# A helical minibinder against a stress-response A/B barrel protein

An arginine projects from a β-strand of the target, a stress-response A/B barrel domain-containing protein from Nautiliaceae. It offers hydrogen-bond donors beside a largely hydrophobic patch, which continues onto a helical surface bordered by glutamates.

Target sequence: MIKHVVIFKTQKNAPLNEFKKRIEDLKIYIKEIKSIEVGIDIRFDKNPSDFCVITKVENIKDLEIYATHPKHLEVIEFIKPYIKERCVVDYEK

Starting binder, 63 residues: SRLRREARRALRELARLAGRDPPASPRVIAAAVQRILDLGLVPYMSDADLREYRAIIRETFSI

Predicted structure:
């Protein structure tokens, strides 16, 4: 199993609840997703990130299928104007 | 072998698209990746090409 974890900083006007809905709905369309979760920051630390995405897939090939899926591309196009910073880690579980 | 040469060529084309200024759109890059996957070329990539292939995907597709 592969965990794909991405952490984002966004512009202040980013509609984070709509991001959560659209990203988590990808599970409906992309069979390779074993689980997907969006977390929205609640601690408001000195320099917090704004939201994260945690995606579980079987293997690296499935991660590549997920990454290039047309429904995933639609979501990327929607969020991209709001993204300031992105960090990613992929790890085996 | 022929498949190793095909994998190298496909990676170079993908790298060309991703290396434009500005880069090719995510949809164009996705189509190139899907072709590599459909043709089963990933196992024939050198270690260096595989790292570049995966870096392009990681950089291009935000979530």
């Amino acid at each position: 199993m592969i965990k794909h974890v991405v952490i984002f900083k966004t512009q202040k006007n980013a509609p984070l609840n709509e991001f959560k809905k659209r990203i988590e709905d990808l599970k409906i369309y992309i069979k390779e997703i074993k689980s997907i979760e969006v977390g929205i920051d609640i601690r408001f630390d000195k320099n917090p990130s704004d939201f994260c995405v945690i995606t579980k897939v079987e293997n690296i090939k499935d991660l590549e299928i997920y990454a290039t899926h047309p429904k995933h591309l639609e979501v990327i196009e929607f969020i991209k104007p709001y993204i300031k910073e992105r960090c990613v880690v992929d790890y085996e579980k | 072998s022929r498949l190793r040469r095909e994998a190298r060529r496909a990676l170079r084309e993908l790298a060309r698209l991703a290396g434009r200024d500005p880069p090719a759109s995510p949809r164009v890059i996705a189509a190139a990746v899907q072709r590599i996957l459909d043709l089963g070329l990933v196992p024939y990539m050198s270690d260096a090409d595989l790292r570049e292939y995966r870096a392009i995907i990681r950089e291009t597709f935000s979530i």

All structures and outcomes described here are computed rather than measured, with each predicted complex assessed at its interface.

The arginine is target R86, and in the starting model it hydrogen-bonds to the binder's backbone at R58, F61 and S62. The binder's second helix lies across target T68 and L73, its third helix meets target E64, and its tail ends with I63 among target F8, I23, H72, V75 and I79. Each round applies one or two swaps to the running best, which is at first the starting binder.

## The second helix and the target's helical face

Round 1. Variant R27->Y is predicted to behave as a compromised binder. The binder's arginine rests against target L73 and forms a salt bridge with target E77. With tyrosine, the complex cannot be modelled reliably, so there are no new contacts to compare. Loss of the charge pair is a plausible cost in this design, and the swap is dropped.

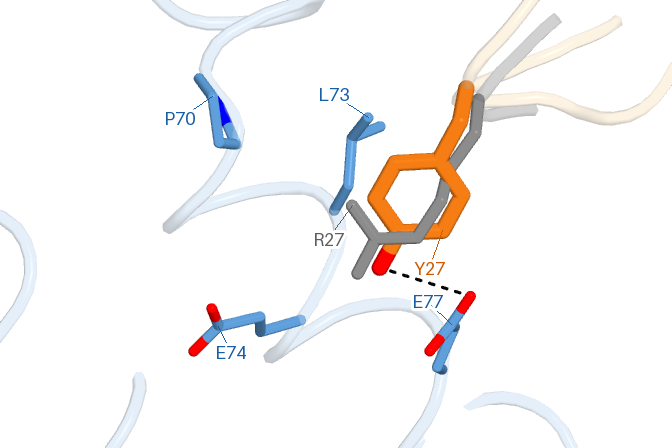
The R27->Y swap, with the old side chain in gray, the new one in orange, and target P70, L73, E74 and E77 in blue. Each close-up shows one of several predicted models, with close polar atoms joined by dashes; a bond that most other predictions lack is treated as absent in the text.

Round 2. For Q34->Y, the prediction is a binder far looser than the running best. Binder Q34 lies against target T68 and hydrogen-bonds to its backbone, whereas the tyrosine variant finds no dependable placement. A rigid ring is probably ill suited to reaching the target's main chain as the flexible amide does. Glutamine stays.

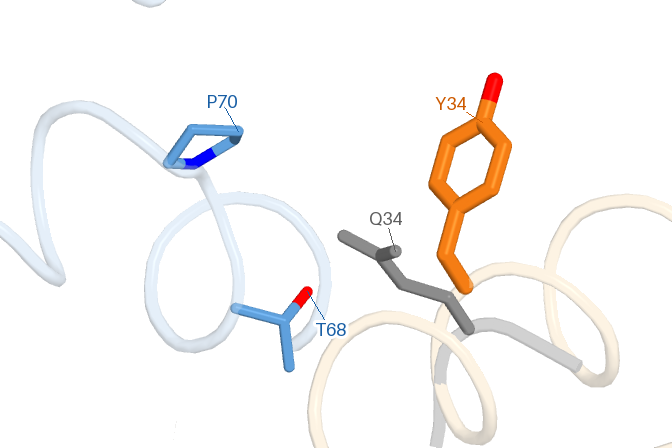
The Q34->Y swap beside target T68 and P70.

Round 3. When L37->K is introduced, the modelled complex is about as tight as before. Leucine leans on target E64, while lysine hydrogen-bonds to target T68. Contacts shift elsewhere too: binder P26 reaches target I76, and binder E59 gains a salt bridge and a backbone hydrogen bond with target R86. In exchange, binder R27 leaves target L73, binder A30 leaves T68, and binder Q34 loses its hydrogen bond. Gains and losses appear to cancel, and leucine is retained.

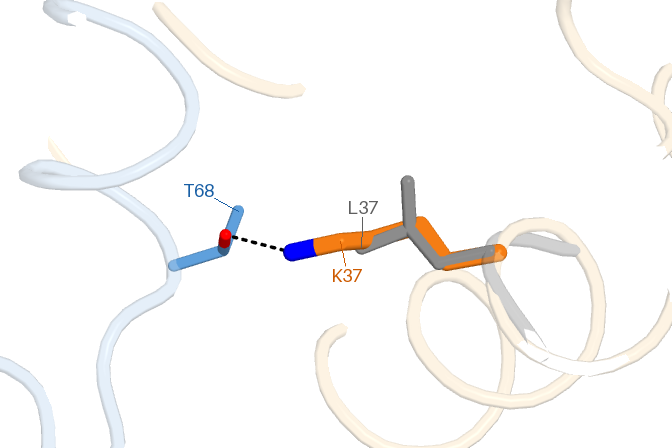
The L37->K swap near target T68, with the old binder superimposed on the new pose.

## The tail and its flanking helices

Round 4. Judged against the running best, the F61->W variant's predicted hold on the target is far looser. Binder F61 nestles among target A67, T68, L73 and I76, and its backbone bonds to target R86. Tryptophan yields no trustworthy structure. Its larger ring system may not fit the space that phenylalanine fills, and it is set aside.

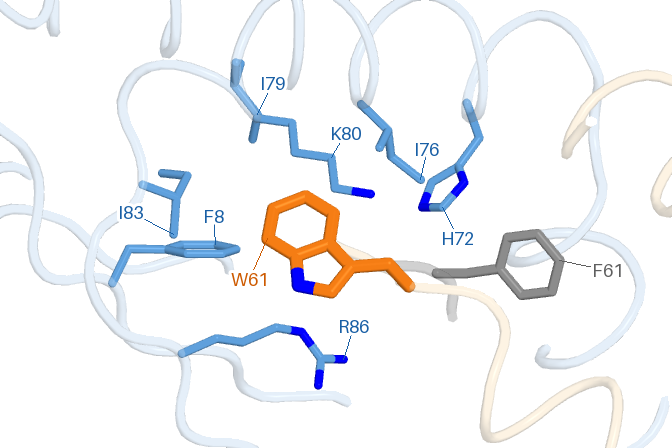
The F61->W swap with target F8, H72, I76, I79 and R86.

Round 5. Variant F61->M behaves in the prediction as a poorer binder. Its placement is also uncertain, although the penalty is smaller than for tryptophan. Methionine is hydrophobic but flexible, and lacks a flat face to set against target L73 and I76. Together, the two swaps suggest that this spot selects for shape as well as hydrophobicity. Phenylalanine stays.

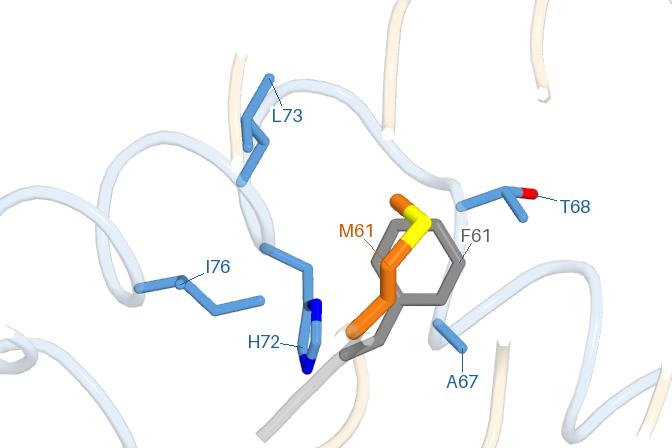
The F61->M swap among target A67, T68, H72, L73 and I76.

Round 6. With S62->D, the binder is expected to be looser than the running best. Serine touches target F8 and bonds through its backbone to target R86. Aspartate gives up both interactions and simply lies against R86, forming no salt bridge despite its charge. Binder R58 also loses its hydrogen bonds to target R86 and V88, and binder R54 leaves target I60. A new contact between binder L37 and target I65 seems too little to compensate, and the swap is discarded.

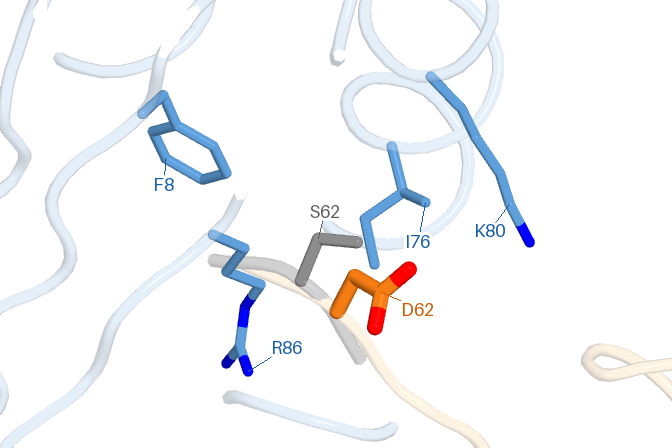
The S62->D swap with target F8, I76, K80 and R86.

Round 7. When R27->V/R58->F is introduced, the predicted complex is far weaker. No reliable arrangement emerges. Valine cannot reproduce the salt bridge to target E77, and a phenyl ring cannot replace arginine's hydrogen bond to the backbone of target V88. Either loss could matter, but the pair does not separate them. Both arginines remain.

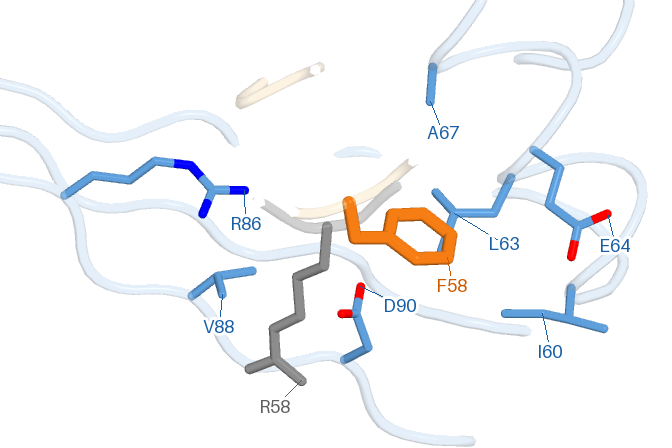
The R58->F swap with target I60, E64, R86, V88 and D90.

Round 8. Compared with the running best, the E59->F/S62->H variant has a looser computed hold. Binder position 59 only grazes target R86, as either glutamate or phenylalanine. Histidine at 62 rests on R86 but lacks serine's backbone bond and its contact with target F8. Elsewhere, binder L37 gains target I65 and binder R27 loses target L73. The resemblance to round 6 points toward position 62 without proving it responsible. Neither swap is kept.

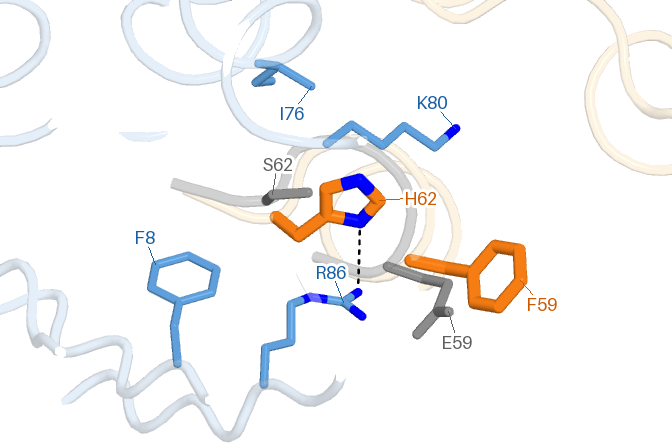
The E59->F/S62->H swaps with target F8, I76, K80 and R86.

Round 9. Variant Q34->L/E59->D is predicted to be a severely compromised binder. Its geometry is too uncertain to interpret. Leucine resembles glutamine in size but has no side-chain donor for the backbone of target T68, while aspartate shortens a residue that scarcely reaches target R86. Position 34 is therefore the likelier cause, though it is not isolated here. The starting binder remains the running best.

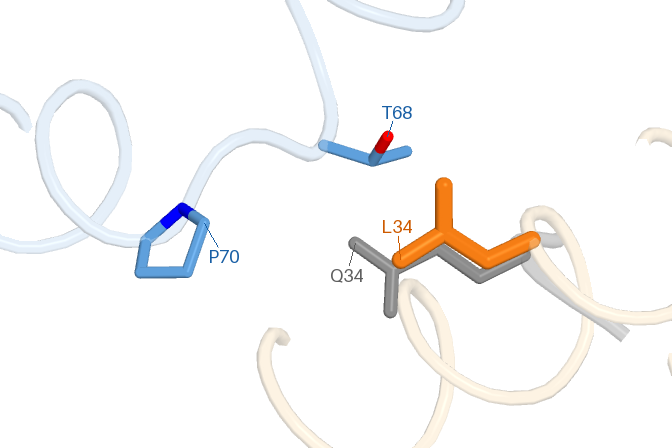
The Q34->L swap beside target T68 and P70.

Round 10. For S62->P, the prediction is a binder tighter than the running best. Proline preserves the backbone hydrogen bond to target R86 and trades serine's contact with target F8 for contacts with target I76 and R86. Binder I63 now reaches I76 as well. The ring supplies nonpolar surface and restricts the backbone, which may help seat the tail in this design. The swap is carried forward.

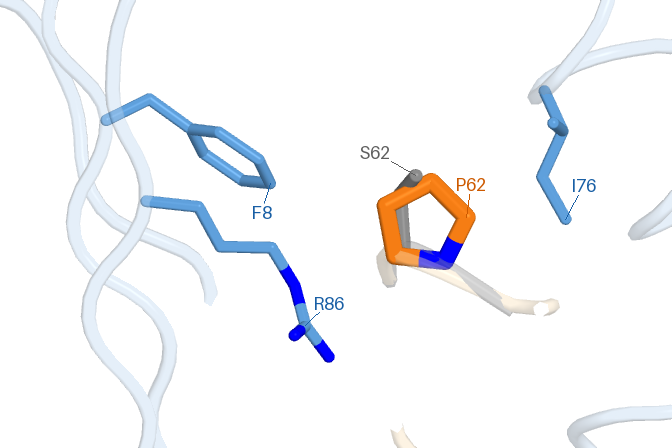
The S62->P swap with target F8, I76 and R86.

## The rim of the interface

Round 11. When P26->R/V33->I is introduced, the modelled complex is weaker. Binder P26 only brushes target L73. Arginine reaches target I76 and forms a salt bridge with target E77, but sits near the like charge of target K80. Meanwhile binder R27 loses both L73 and E77, and binder R54 leaves target I60. Isoleucine at 33 touches target T68, as valine does. The new arginine may merely displace its neighbour while adding repulsion, although a cost from isoleucine cannot be excluded. Both swaps are dropped.

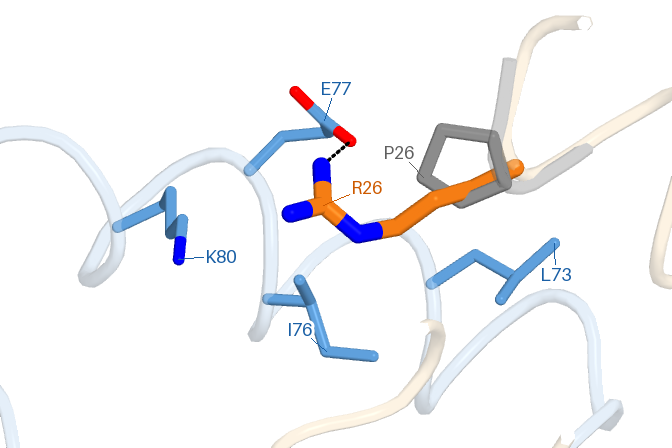
The P26->R swap with target L73, I76, E77 and K80.

Round 12. Judged against the running best, the R54->K variant's predicted hold is far looser. Binder R54 lies along target I60 and forms a salt bridge with target E64, whereas the lysine variant has no well-defined bound position. Since the charge is conserved, the reach and broad, flat end of arginine probably matter. Arginine stays.

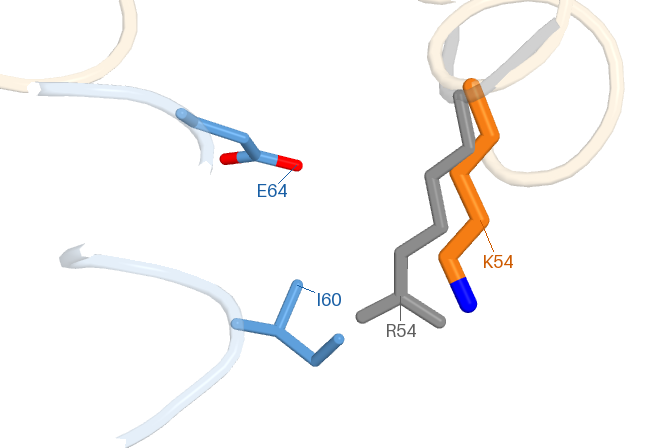
The R54->K swap beside target I60 and E64.

Round 13. Variant R27->Y, now made alongside binder P62, is predicted to behave as a poorer binder. This time the contacts can be read: tyrosine stays against target L73, but a hydrogen bond replaces the salt bridge to target E77. Binder Q34 and R54 also lose their packing against target T68 and I60, respectively. The neutral bond seems an inadequate substitute in this setting, and the swap is not kept.

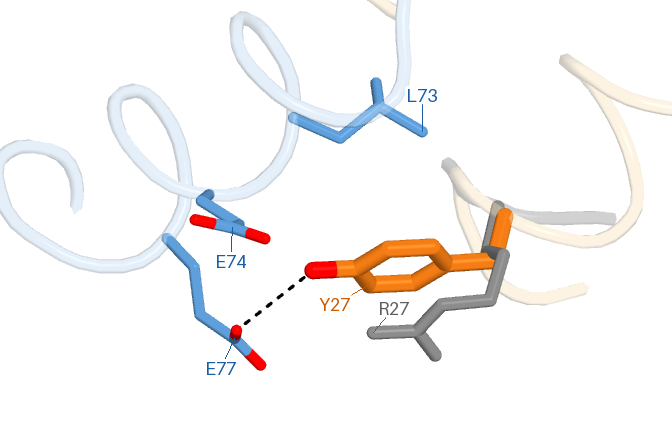
The R27->Y swap with target L73, E74 and E77.

Round 14. With P26->I, the binder is expected to be tighter than the running best. Where proline only skims target L73, isoleucine settles against target L73, I76 and E77. Unlike arginine at this position, it brings no charge toward target K80 and leaves the salt bridge of binder R27 intact. Added nonpolar contact is the likely benefit, and I26 joins P62 in the running best.

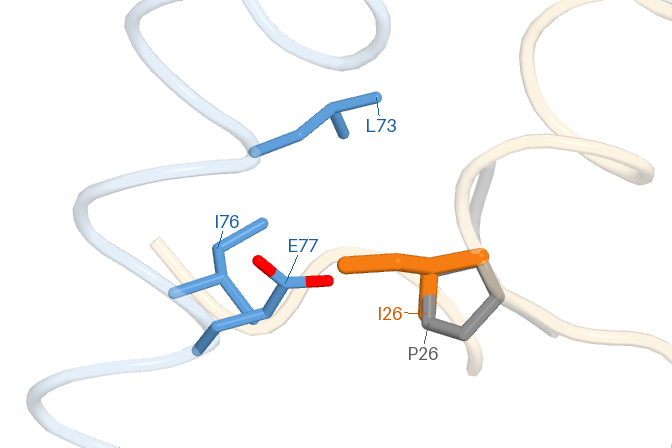
The P26->I swap with target L73, I76 and E77.

Round 15. When R58->M is introduced, the computed strength of the complex is essentially unchanged. Methionine still lies against target V88, but the hydrogen bonds to target R86 and the V88 backbone disappear. Binder Q34 also moves its bond from the backbone of target T68 to the side chain. Packing by a long, flexible residue may be enough at position 58. Arginine is retained.

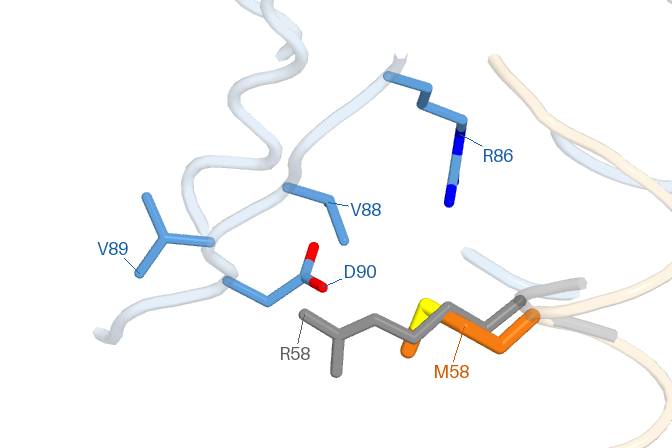
The R58->M swap with target R86, V88, V89 and D90.

Round 16. Compared with the running best, the R27->Y/Q34->R variant has a firmer predicted hold. Tyrosine gives up the salt bridge and lies against target L73 and E77. Arginine at 34 keeps contact with target T68 but bonds to the backbone of target I65 instead of that of T68. Because tyrosine alone fares worse in rounds 1 and 13, it is tempting to credit arginine. However, tyrosine now has binder I26 beside it, and neither swap is tested alone in that setting. They are carried forward together.

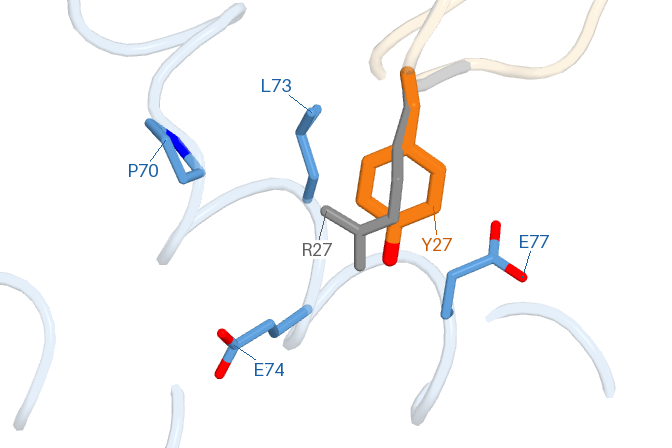
The R27->Y swap with target P70, L73, E74 and E77.

## From the binder's body to its tail

Round 17. Variant E52->Q is predicted to behave as a binder equivalent to the running best. Neither glutamate nor glutamine at this position in the binder's third helix makes lasting contact with the target, which probably explains why removing the charge matters little. Glutamate stays.

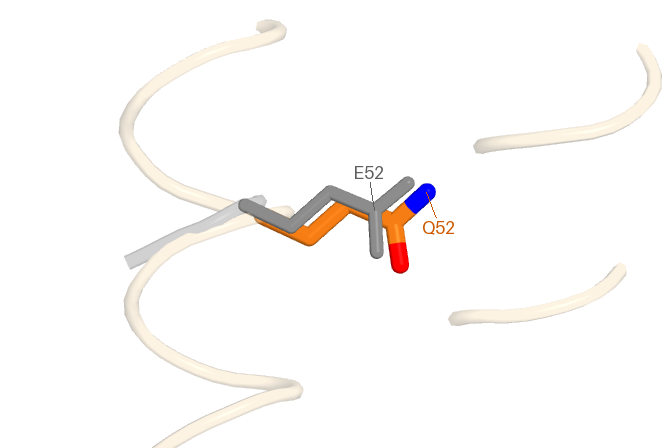
The E52->Q swap, with no target residue near enough to be shown.

Round 18. For L11->I, the prediction is a binder on par with the running best. The position lies in the binder's first helix, and neither isomer engages the target. Moving a methyl branch there appears to leave the interface undisturbed, and leucine is retained.

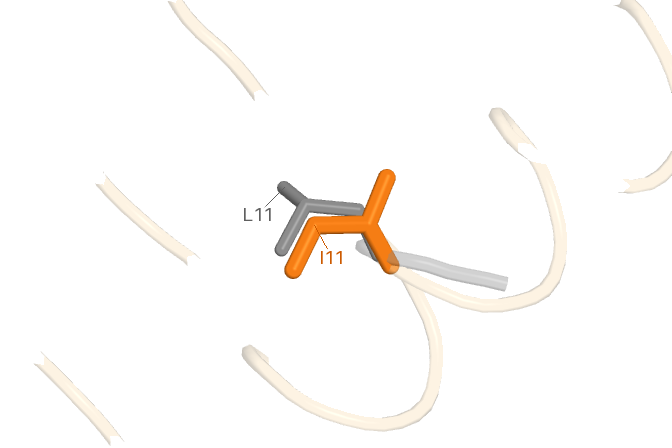
The L11->I swap, with no target residue close enough to appear.

Round 19. When P62->S is introduced, the modelled complex is about as tight as before. Serine loses proline's contact with target I76 but still touches target R86 and bonds to it through the backbone. Binder F61 gains a backbone bond to R86, which may offset the loss. Proline's advantage in round 10 thus seems to depend on the rest of the design. The running best keeps proline.

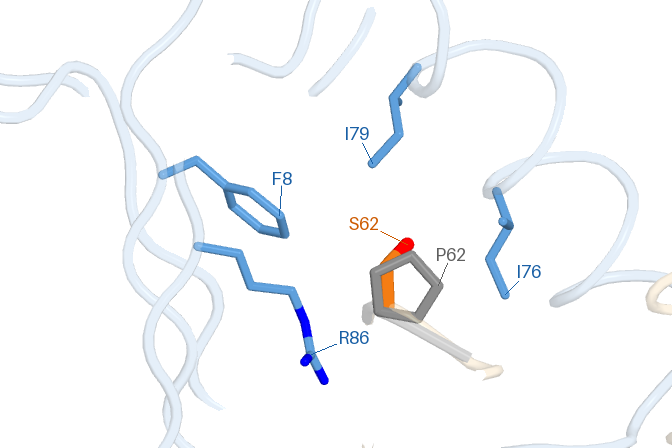
The P62->S swap with target F8, I76, I79 and R86.

## The interface as a whole

The best design overall comes from round 16 and carries P26->I/R27->Y/Q34->R/S62->P. It is predicted to bind far better than the starting binder, and its interface is modelled with confidence.

Final sequence: SRLRREARRALRELARLAGRDPPASIYVIAAAVRRILDLGLVPYMSDADLREYRAIIRETFPI

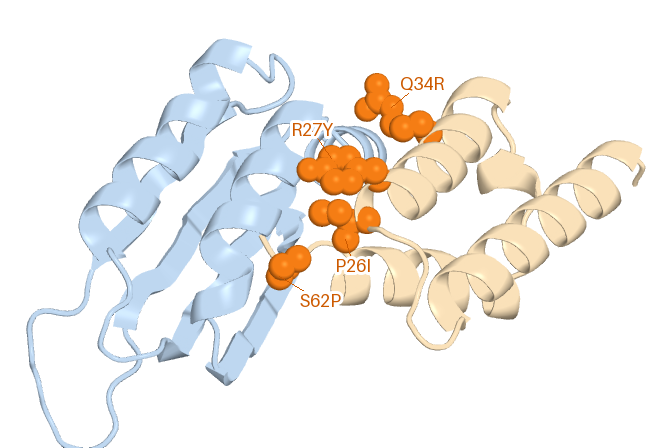
The whole final complex, with the target in pale blue, the binder in pale orange, and side chains that differ from the start as orange spheres.

Along the binder's second helix, the predictions favor a branched hydrophobic residue at 26 against target L73 and I76, and a flexible hydrogen-bond donor at 34 that can reach the target's backbone. Arginine at 34 with tyrosine at 27, next to I26, is the best combination tried. Without those partners, arginine is preferred at 27. On the third helix, position 54 calls for arginine facing target I60 and E64, while 58 accepts arginine or methionine against target V88.

In the tail, the predictions favor phenylalanine at 61 and proline or serine at 62, both of which preserve that position's backbone bond to target R86. Binder A30, Y53, I57 and the extensively engaged I63 also carry the modelled interface, though no round tests replacements for them.

The predictions argue against tyrosine at 34, lysine at 54, tryptophan or methionine at 61, and aspartate at 62. Arginine at 26, valine at 27, leucine at 34, phenylalanine at 58 and histidine at 62 also look best avoided, with less certainty because each appears only in a paired swap.